Student: The target is a capsid protein from Weissella, possibly a single domain of it: MPVTVNVDGLTSRFSKPNIAKARYASANQAMLNMNKYVPYSGENSNQDHLRDTGHVASDGQSVTWTTAYAHSIFLGLVGGKYPIQNYTTPGTSKRWDLRMTGNRQDMLEVTNAFKKTLMKG

The starting binder is this nanobody: QVQLAETGGGLVQPGGARTLSCAASESIFSINIMGWYRQAPGKPRELVAEISRDGITNYGDSLKGRFTISRDNAANTVNLQMNNLAPEDTALYYCNAFVVIGFFPIDYWGQGTQVTVSS

Predicted starting complex, target first:
């Protein structure tokens, strides 16, 4: 059976401003934690700024990278078709979302950012 | 809820090998991290090996390349190959599944399977 997160103790989540702040804080932490996996092989001459284009949506529900090639690199492809063989920046890869969700410390930091912000309100 | 079932434990001679298997009630690709922990009597539970959804592995410090974790997609299992076993490897071995649901991290544990390395 799927695990359902019970939020009865947080039942006003859509009616409280602190829940919106907590969503944004956790999304921002997620962006930071994903960015270490996002390729940045843009030495000065290449101007590869993929990592620098990360942006948290104003509603805190998504993170977006906006370069023309972002989707291809995210899938691990050159030209949308051919597998990337080498990532020049150590520790980076395709599917940086899965790199984060598969890392215990990364995910604990994201969930703690939500909880810490929620407890302030 | 994720249910985990370990198999493969038992008695083994020093220097021997053994494979542990953990079957999950959910697709192993819906679980953030699966892994193996062990606990010997009087000692804290310690990480043996873990593998993420995208195949990244992490091993406990004391294992020195003797153990390998892998996935079997067809069987929906996570397996631990243990080589060159020594009496210090005697422990109850637990399968673990780490899942984040909403904003809550949750660990699920199997019942454990005993591995005993005889003198």
């Amino acid at each position: 059976m799927p695990v359902t997160v019970n939020v009865d103790g947080l039942t006003s989540r859509f009616s409280k401003p602190n829940i919106a702040k907590a969503r944004y804080a956790s999304a921002n932490q997620a962006m930071l934690n994903m960015n270490k996996y996002v390729p940045y092989s843009g030495e000065n001459s290449n101007q590869d700024h993929l990592r620098d284009t990360g942006h948290v949506a104003s509603d805190g529900q998504s993170v977006t990278w906006t370069t023309a090639y972002a989707h291809s690199i995210f899938l691990g492809l050159v030209g949308g078709k051919y597998p990337i063989q080498n990532y020049t920046t150590p520790g980076t890869s395709k599917r940086w979302d899965l790199r984060m969700t598969g890392n215990r410390q990364d995910m604990l930091e994201v969930t703690n950012a939500f909880k810490k912000t929620l407890m302030k309100g | 809820q994720v249910q985990l079932a370990e198999t493969g434990g038992g008695l083994v001679q020093p220097g021997g090998a053994r494979t542990l298997s953990c079957a999950a009630s959910e697709s192993i690709f819906s679980i953030n991290i699966m892994g193996w922990y062990r606990q010997a009597p009087g000692k804290p539970r310690e990480l043996v090996a873990e593998i993420s959804r995208d195949g990244i592995t992490n091993y406990g410090d004391s294992l020195k390349g003797r153990f390998t974790i892998s996935r079997d997609n067809a069987a929906n299992t996570v397996n631990l190959q243990m080589n060159n076993l020594a009496p210090e490897d005697t422990a109850l071995y637990y399968c673990n599944a780490f899942v984040v649901i909403g904003f809550f991290p949750i660990d699920y544990w199997g019942q454990g399977t005993q591995v005993t390395v005889s003198s």

Where do they meet?

Tutor: Mainly along a helical stretch of the target, from L98 to F114. Binder Y37, N96 and D107 make polar contacts with target R104, while the nanobody's CDR3 loop covers target M107, L108, T111 and F114. Every structure and binding outcome here is predicted, with nothing measured. Numbering runs sequentially along each chain, rather than by an antibody scheme.

Student: Each step alters the best binder so far, the template. What does the swap R53K in CDR2 do?

Tutor: It is predicted to be tolerated, leaving the template unchanged. Both positive side chains only graze target L98 and T101, so probably little is at stake.

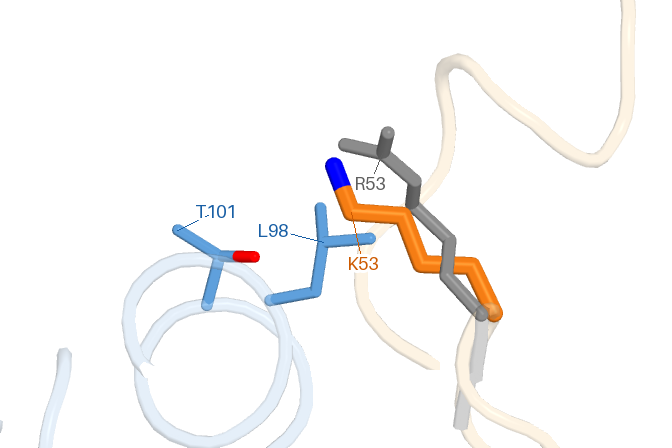
R53K beside target L98 and T101, with the old side chain gray, the new one orange and target residues blue. Each close-up shows one of several predicted models, with close polar atoms joined by dashes; the text follows the consensus of the predictions, so the two can differ.

Student: What about N32Y in CDR1, with F98Y and P105T in CDR3?

Tutor: Together they are predicted to weaken binding greatly. In the template, N32 hydrogen-bonds to the backbone of target T101, F98 lies against target R104, M107 and L108, and P105 meets target L108 and T111. Added hydroxyls may suit that largely greasy surface poorly, but the variant cannot be placed reliably.

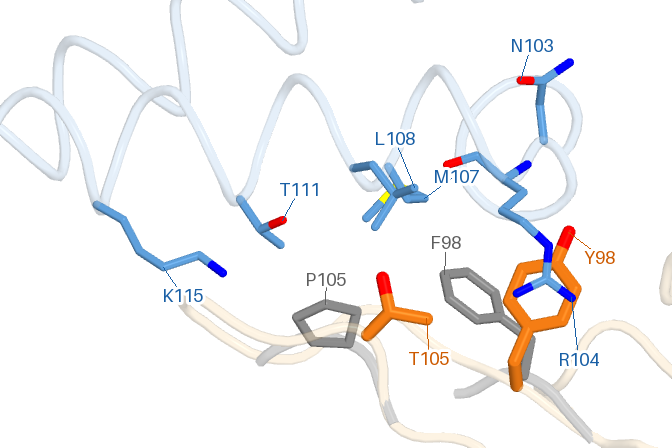
F98Y and P105T overlaid on the template's pose, near target R104, M107, L108 and T111.

Student: And V100P, F103L and I106Y, all in CDR3?

Tutor: This step is predicted to impair binding. V100 rests on target M107 and F103 on target F114, while I106 has no lasting partner. Proline might bend the loop unfavorably, though the new arrangement is uncertain and no swap can be singled out.

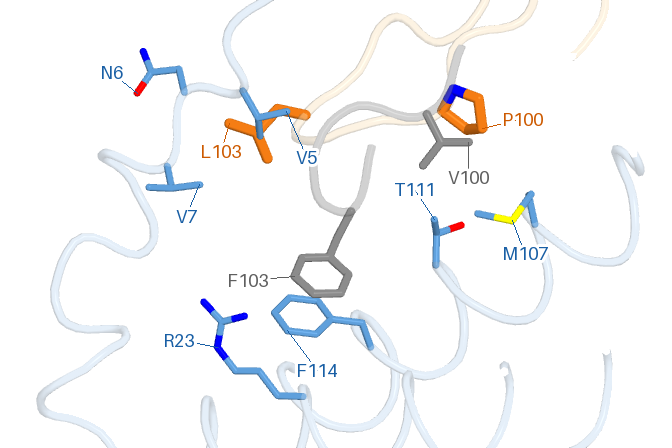
V100P and F103L overlaid on the template's pose, near target M107, T111 and F114.

Student: How do P105I, D107E and Y108V fare in that loop?

Tutor: They are predicted to be very damaging. Binder Y108 makes no regular contact, but P105 touches target L108 and T111, and D107 forms a salt bridge with target R104. Glutamate's extra length could misplace the charge; without a dependable pose, that remains a guess.

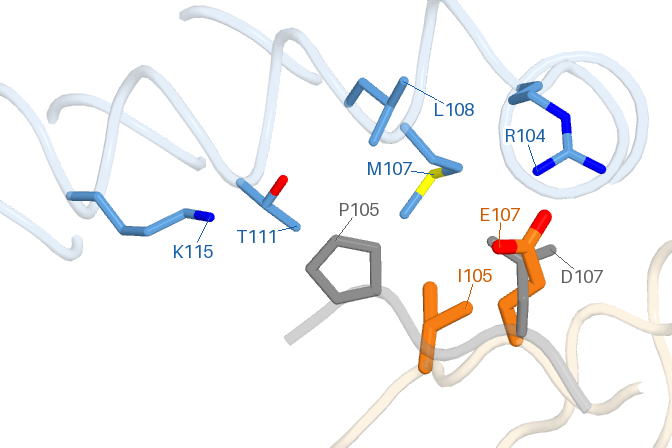
P105I and D107E overlaid on the template's pose, near target R104, L108 and T111.

Student: What of E26N, D54E and N96T, one in each CDR?

Tutor: Predicted binding is about the same, and the template stays. Binder position 26 remains uninvolved. D54's packing against target L98 and N96's hydrogen bond to target R104 both fade to glancing contacts, suggesting neither is essential.

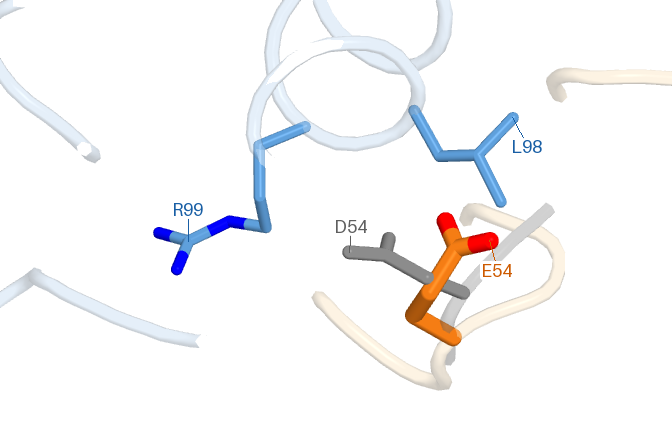
D54E beside target L98 and R99.

Student: Suppose the swaps are N32K, F98I and I101V?

Tutor: A large loss of binding is predicted. I101 has no consistent contact, whereas N32 bonds to target T101 and F98 covers target R104, M107 and L108. Disturbing those is a plausible cause, but the variant's contacts are unresolved.

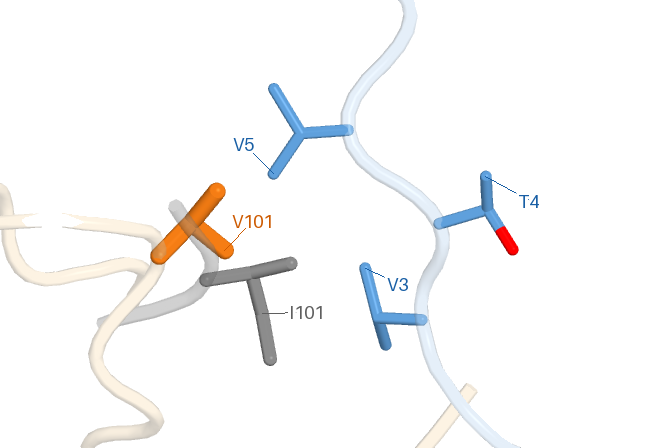
I101V overlaid on the template's pose, near target V3, T4 and V5.

Student: What happens with I56R in CDR2?

Tutor: It is predicted to strengthen binding and joins the template. Isoleucine only brushes target R99, while arginine packs against it, and the pose shifts. This brings positive charges close together. Arginines can stack their flat ends despite repulsion, so either packing or the shifted pose may account for the gain.

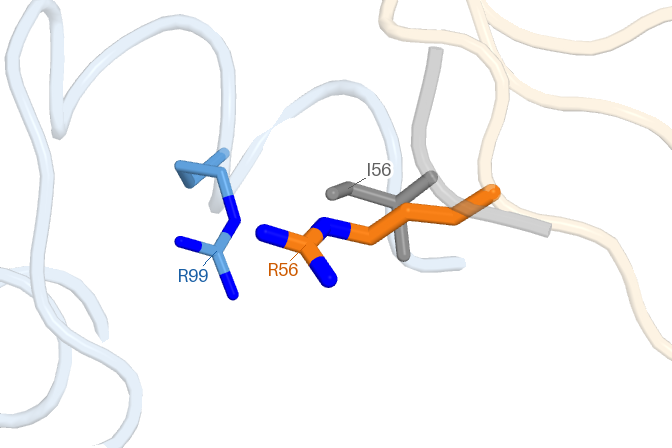
I56R beside target R99.

Student: And V100D in CDR3?

Tutor: That is predicted to impair binding severely. Valine sits against target T101 and M107, and with aspartate no convincing pose emerges. Burying a charge beside methionine probably costs too much, since it must shed water.

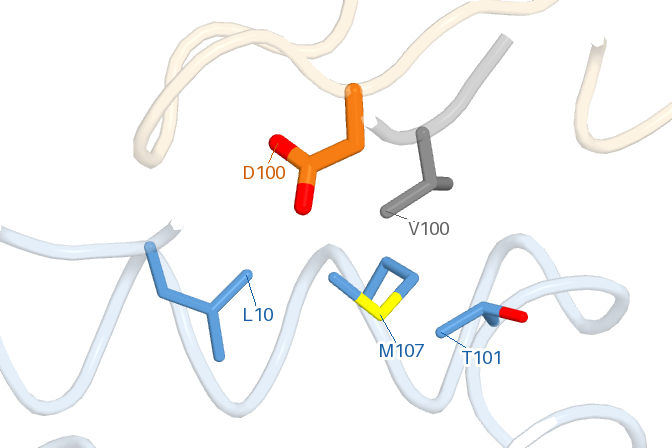
V100D beside target L10, T101 and M107.

Student: What about V100E?

Tutor: It too is predicted to be highly damaging. Valine's fit against target T101 and M107 again gives way to an uncertain placement. Extra reach doesn't help, which suggests negative charge is unwelcome here.

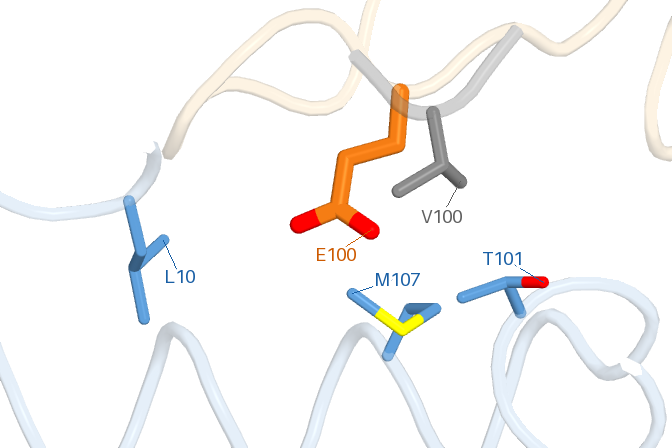
V100E overlaid on the template's pose, near target L10, T101 and M107.

Student: How does F104L, further along CDR3, compare?

Tutor: It is predicted to be tolerated, though the template keeps phenylalanine. The ring touches target L10, while leucine finds no stable partner, so that contact appears dispensable.

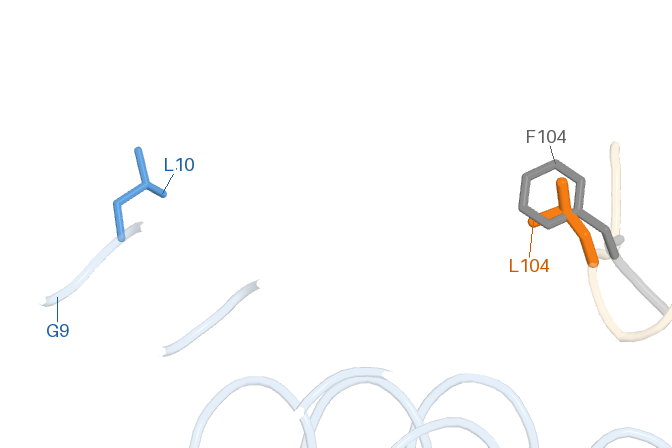
F104L beside target G9 and L10.

Student: What follows from N32F, F98G and G102K?

Tutor: Binding is predicted to weaken sharply. Phenylalanine cannot reproduce N32's side-chain hydrogen bond to target T101, and glycine removes F98's ring from target R104 and M107. Binder G102, in CDR3, has a backbone hydrogen bond with target L10 that lysine might disturb. The variant has no trustworthy pose, and any of these could matter.

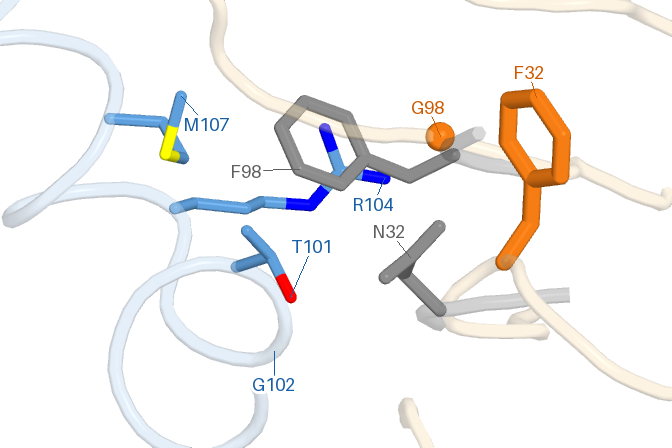
N32F and F98G overlaid on the template's pose, near target T101, G102, R104 and M107.

Student: And I28V in CDR1, with F98M and P105F?

Tutor: The combination is predicted to be advantageous, and all three enter the template. Binder position 28 stays out of contact. M98 keeps F98's contact with target R104 but gives up target M107. Where P105 met target M107 and T111, F105 meets target M107 and L108, a hydrophobic pair that should suit a ring. Elsewhere, S52 gains target G102, F103 gains target R23 and S26, and R53 loses target L98. The credit belongs to the set.

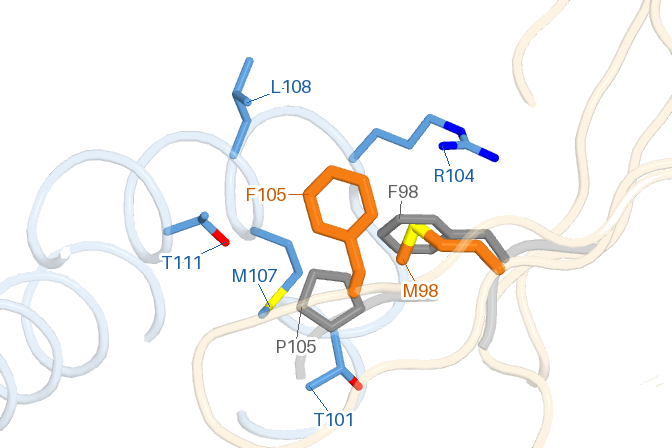
P105F and F98M beside target R104, M107, L108 and T111.

Student: What does F105E do?

Tutor: It is predicted to weaken binding drastically. The ring against target M107 and L108 becomes a carboxylate, and the binder can no longer be placed with confidence. Those nonpolar side chains probably offer a charge no compensation.

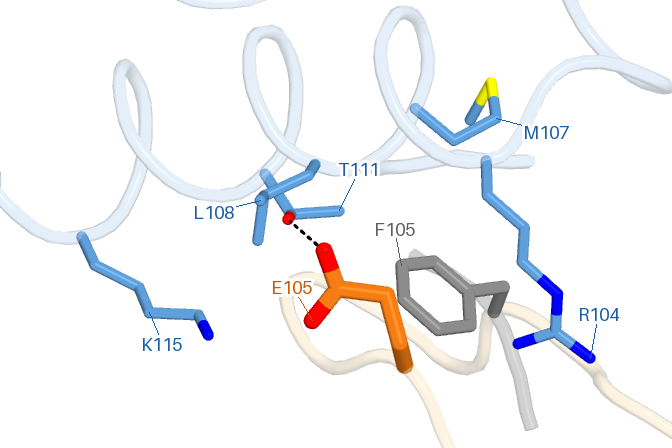
F105E beside target R104, M107, L108 and T111.

Student: What about G102L in the binder?

Tutor: This swap is predicted to be very damaging. Glycine now only skims target M107, and leucine makes no persistent contact. Nearby, F103 loses target A27 and V110, while F104 picks up target K115. Glycine may permit a loop shape that leucine resists.

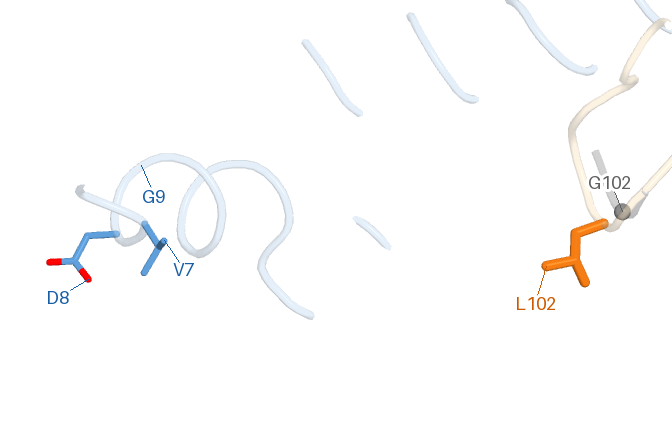
Binder G102L beside target V7, D8 and G9.

Student: And its neighbor, F103P?

Tutor: Proline is predicted to improve binding and is carried forward. Phenylalanine contacts target R23, S26, A27 and V110, with a backbone hydrogen bond to target T111. Proline keeps that bond, adds a backbone-to-backbone link there and settles against target F114, although binder I33 loses target N103. Its rigid ring may hold the loop in a suitable shape.

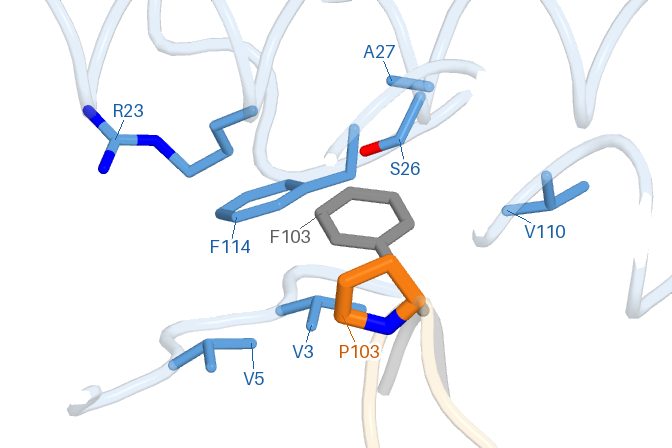
F103P beside target R23, S26, A27, V110 and F114.

Student: How does F105L fare?

Tutor: It is predicted to impair binding greatly. Leucine still touches target M107 and L108, so the partners alone don't explain it. Further off, N32 and V100 lose their packing against target T101, N32's hydrogen bond moves to that residue's backbone, and I33 regains target N103. Perhaps the larger ring seats the whole binder better.

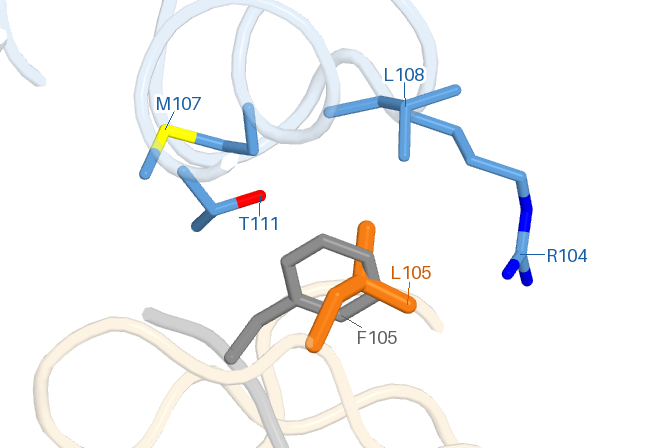
F105L beside target R104, M107, L108 and T111.

Student: What about P103Y?

Tutor: Tyrosine is predicted to weaken binding, so proline stays. It retains contact with target F114, reaches target V7, D8, R23, S26 and V110, and hydrogen-bonds to the backbones of target R23 and G60. Binder I33 also recovers target N103. A bond to target T111 survives, but the backbone-to-backbone link goes. Loop geometry seems to outweigh broader contact.

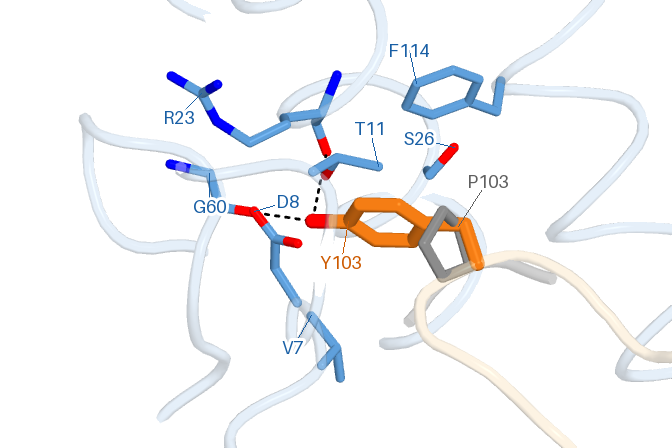
P103Y beside target V7, D8, R23, S26, G60 and F114.

Student: Which design comes out best overall?

Tutor: The one carrying I28V, I56R, F98M, F103P and P105F: QVQLAETGGGLVQPGGARTLSCAASESVFSINIMGWYRQAPGKPRELVAEISRDGRTNYGDSLKGRFTISRDNAANTVNLQMNNLAPEDTALYYCNAMVVIGPFFIDYWGQGTQVTVSS

It is predicted to bind far better than the start, with moderate confidence in its interface.

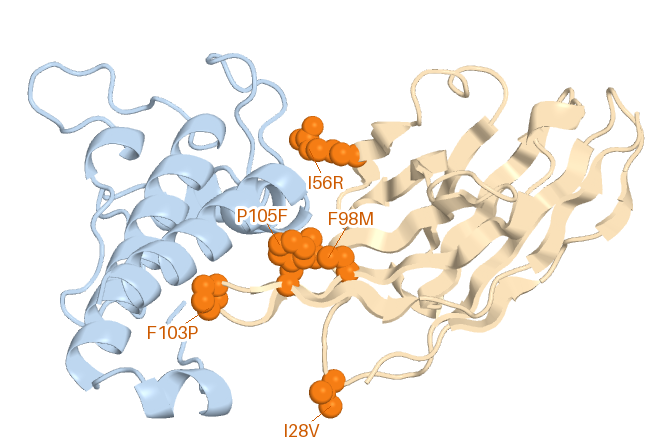
The whole final complex, with the target pale blue, the binder pale orange and side chains that differ from the start as orange spheres.

Student: So what does this target want from a binder?

Tutor: The predictions favor a hydrophobic, well-shaped CDR3. That means phenylalanine at binder position 105 against target M107 and L108, valine at 100 against target T101 and M107, and glycine at 102 followed by proline at 103, which meets target T111 and F114.

Around that core, the modelled binder surrounds target R104 with salt bridges from E50 and D107, packing from M98 and a seemingly dispensable hydrogen bond from N96, while N32 bonds to target T101. None of those binder residues is tested alone. Arginine is favored at binder position 56 despite the like charge of target R99, and conservative swaps at binder positions 53 and 104 appear tolerated where tried.

The predictions argue against acidic side chains at binder positions 100 and 105, leucine at 102 or 105, and trading the proline at 103 for an aromatic ring, even one that touches more of the target.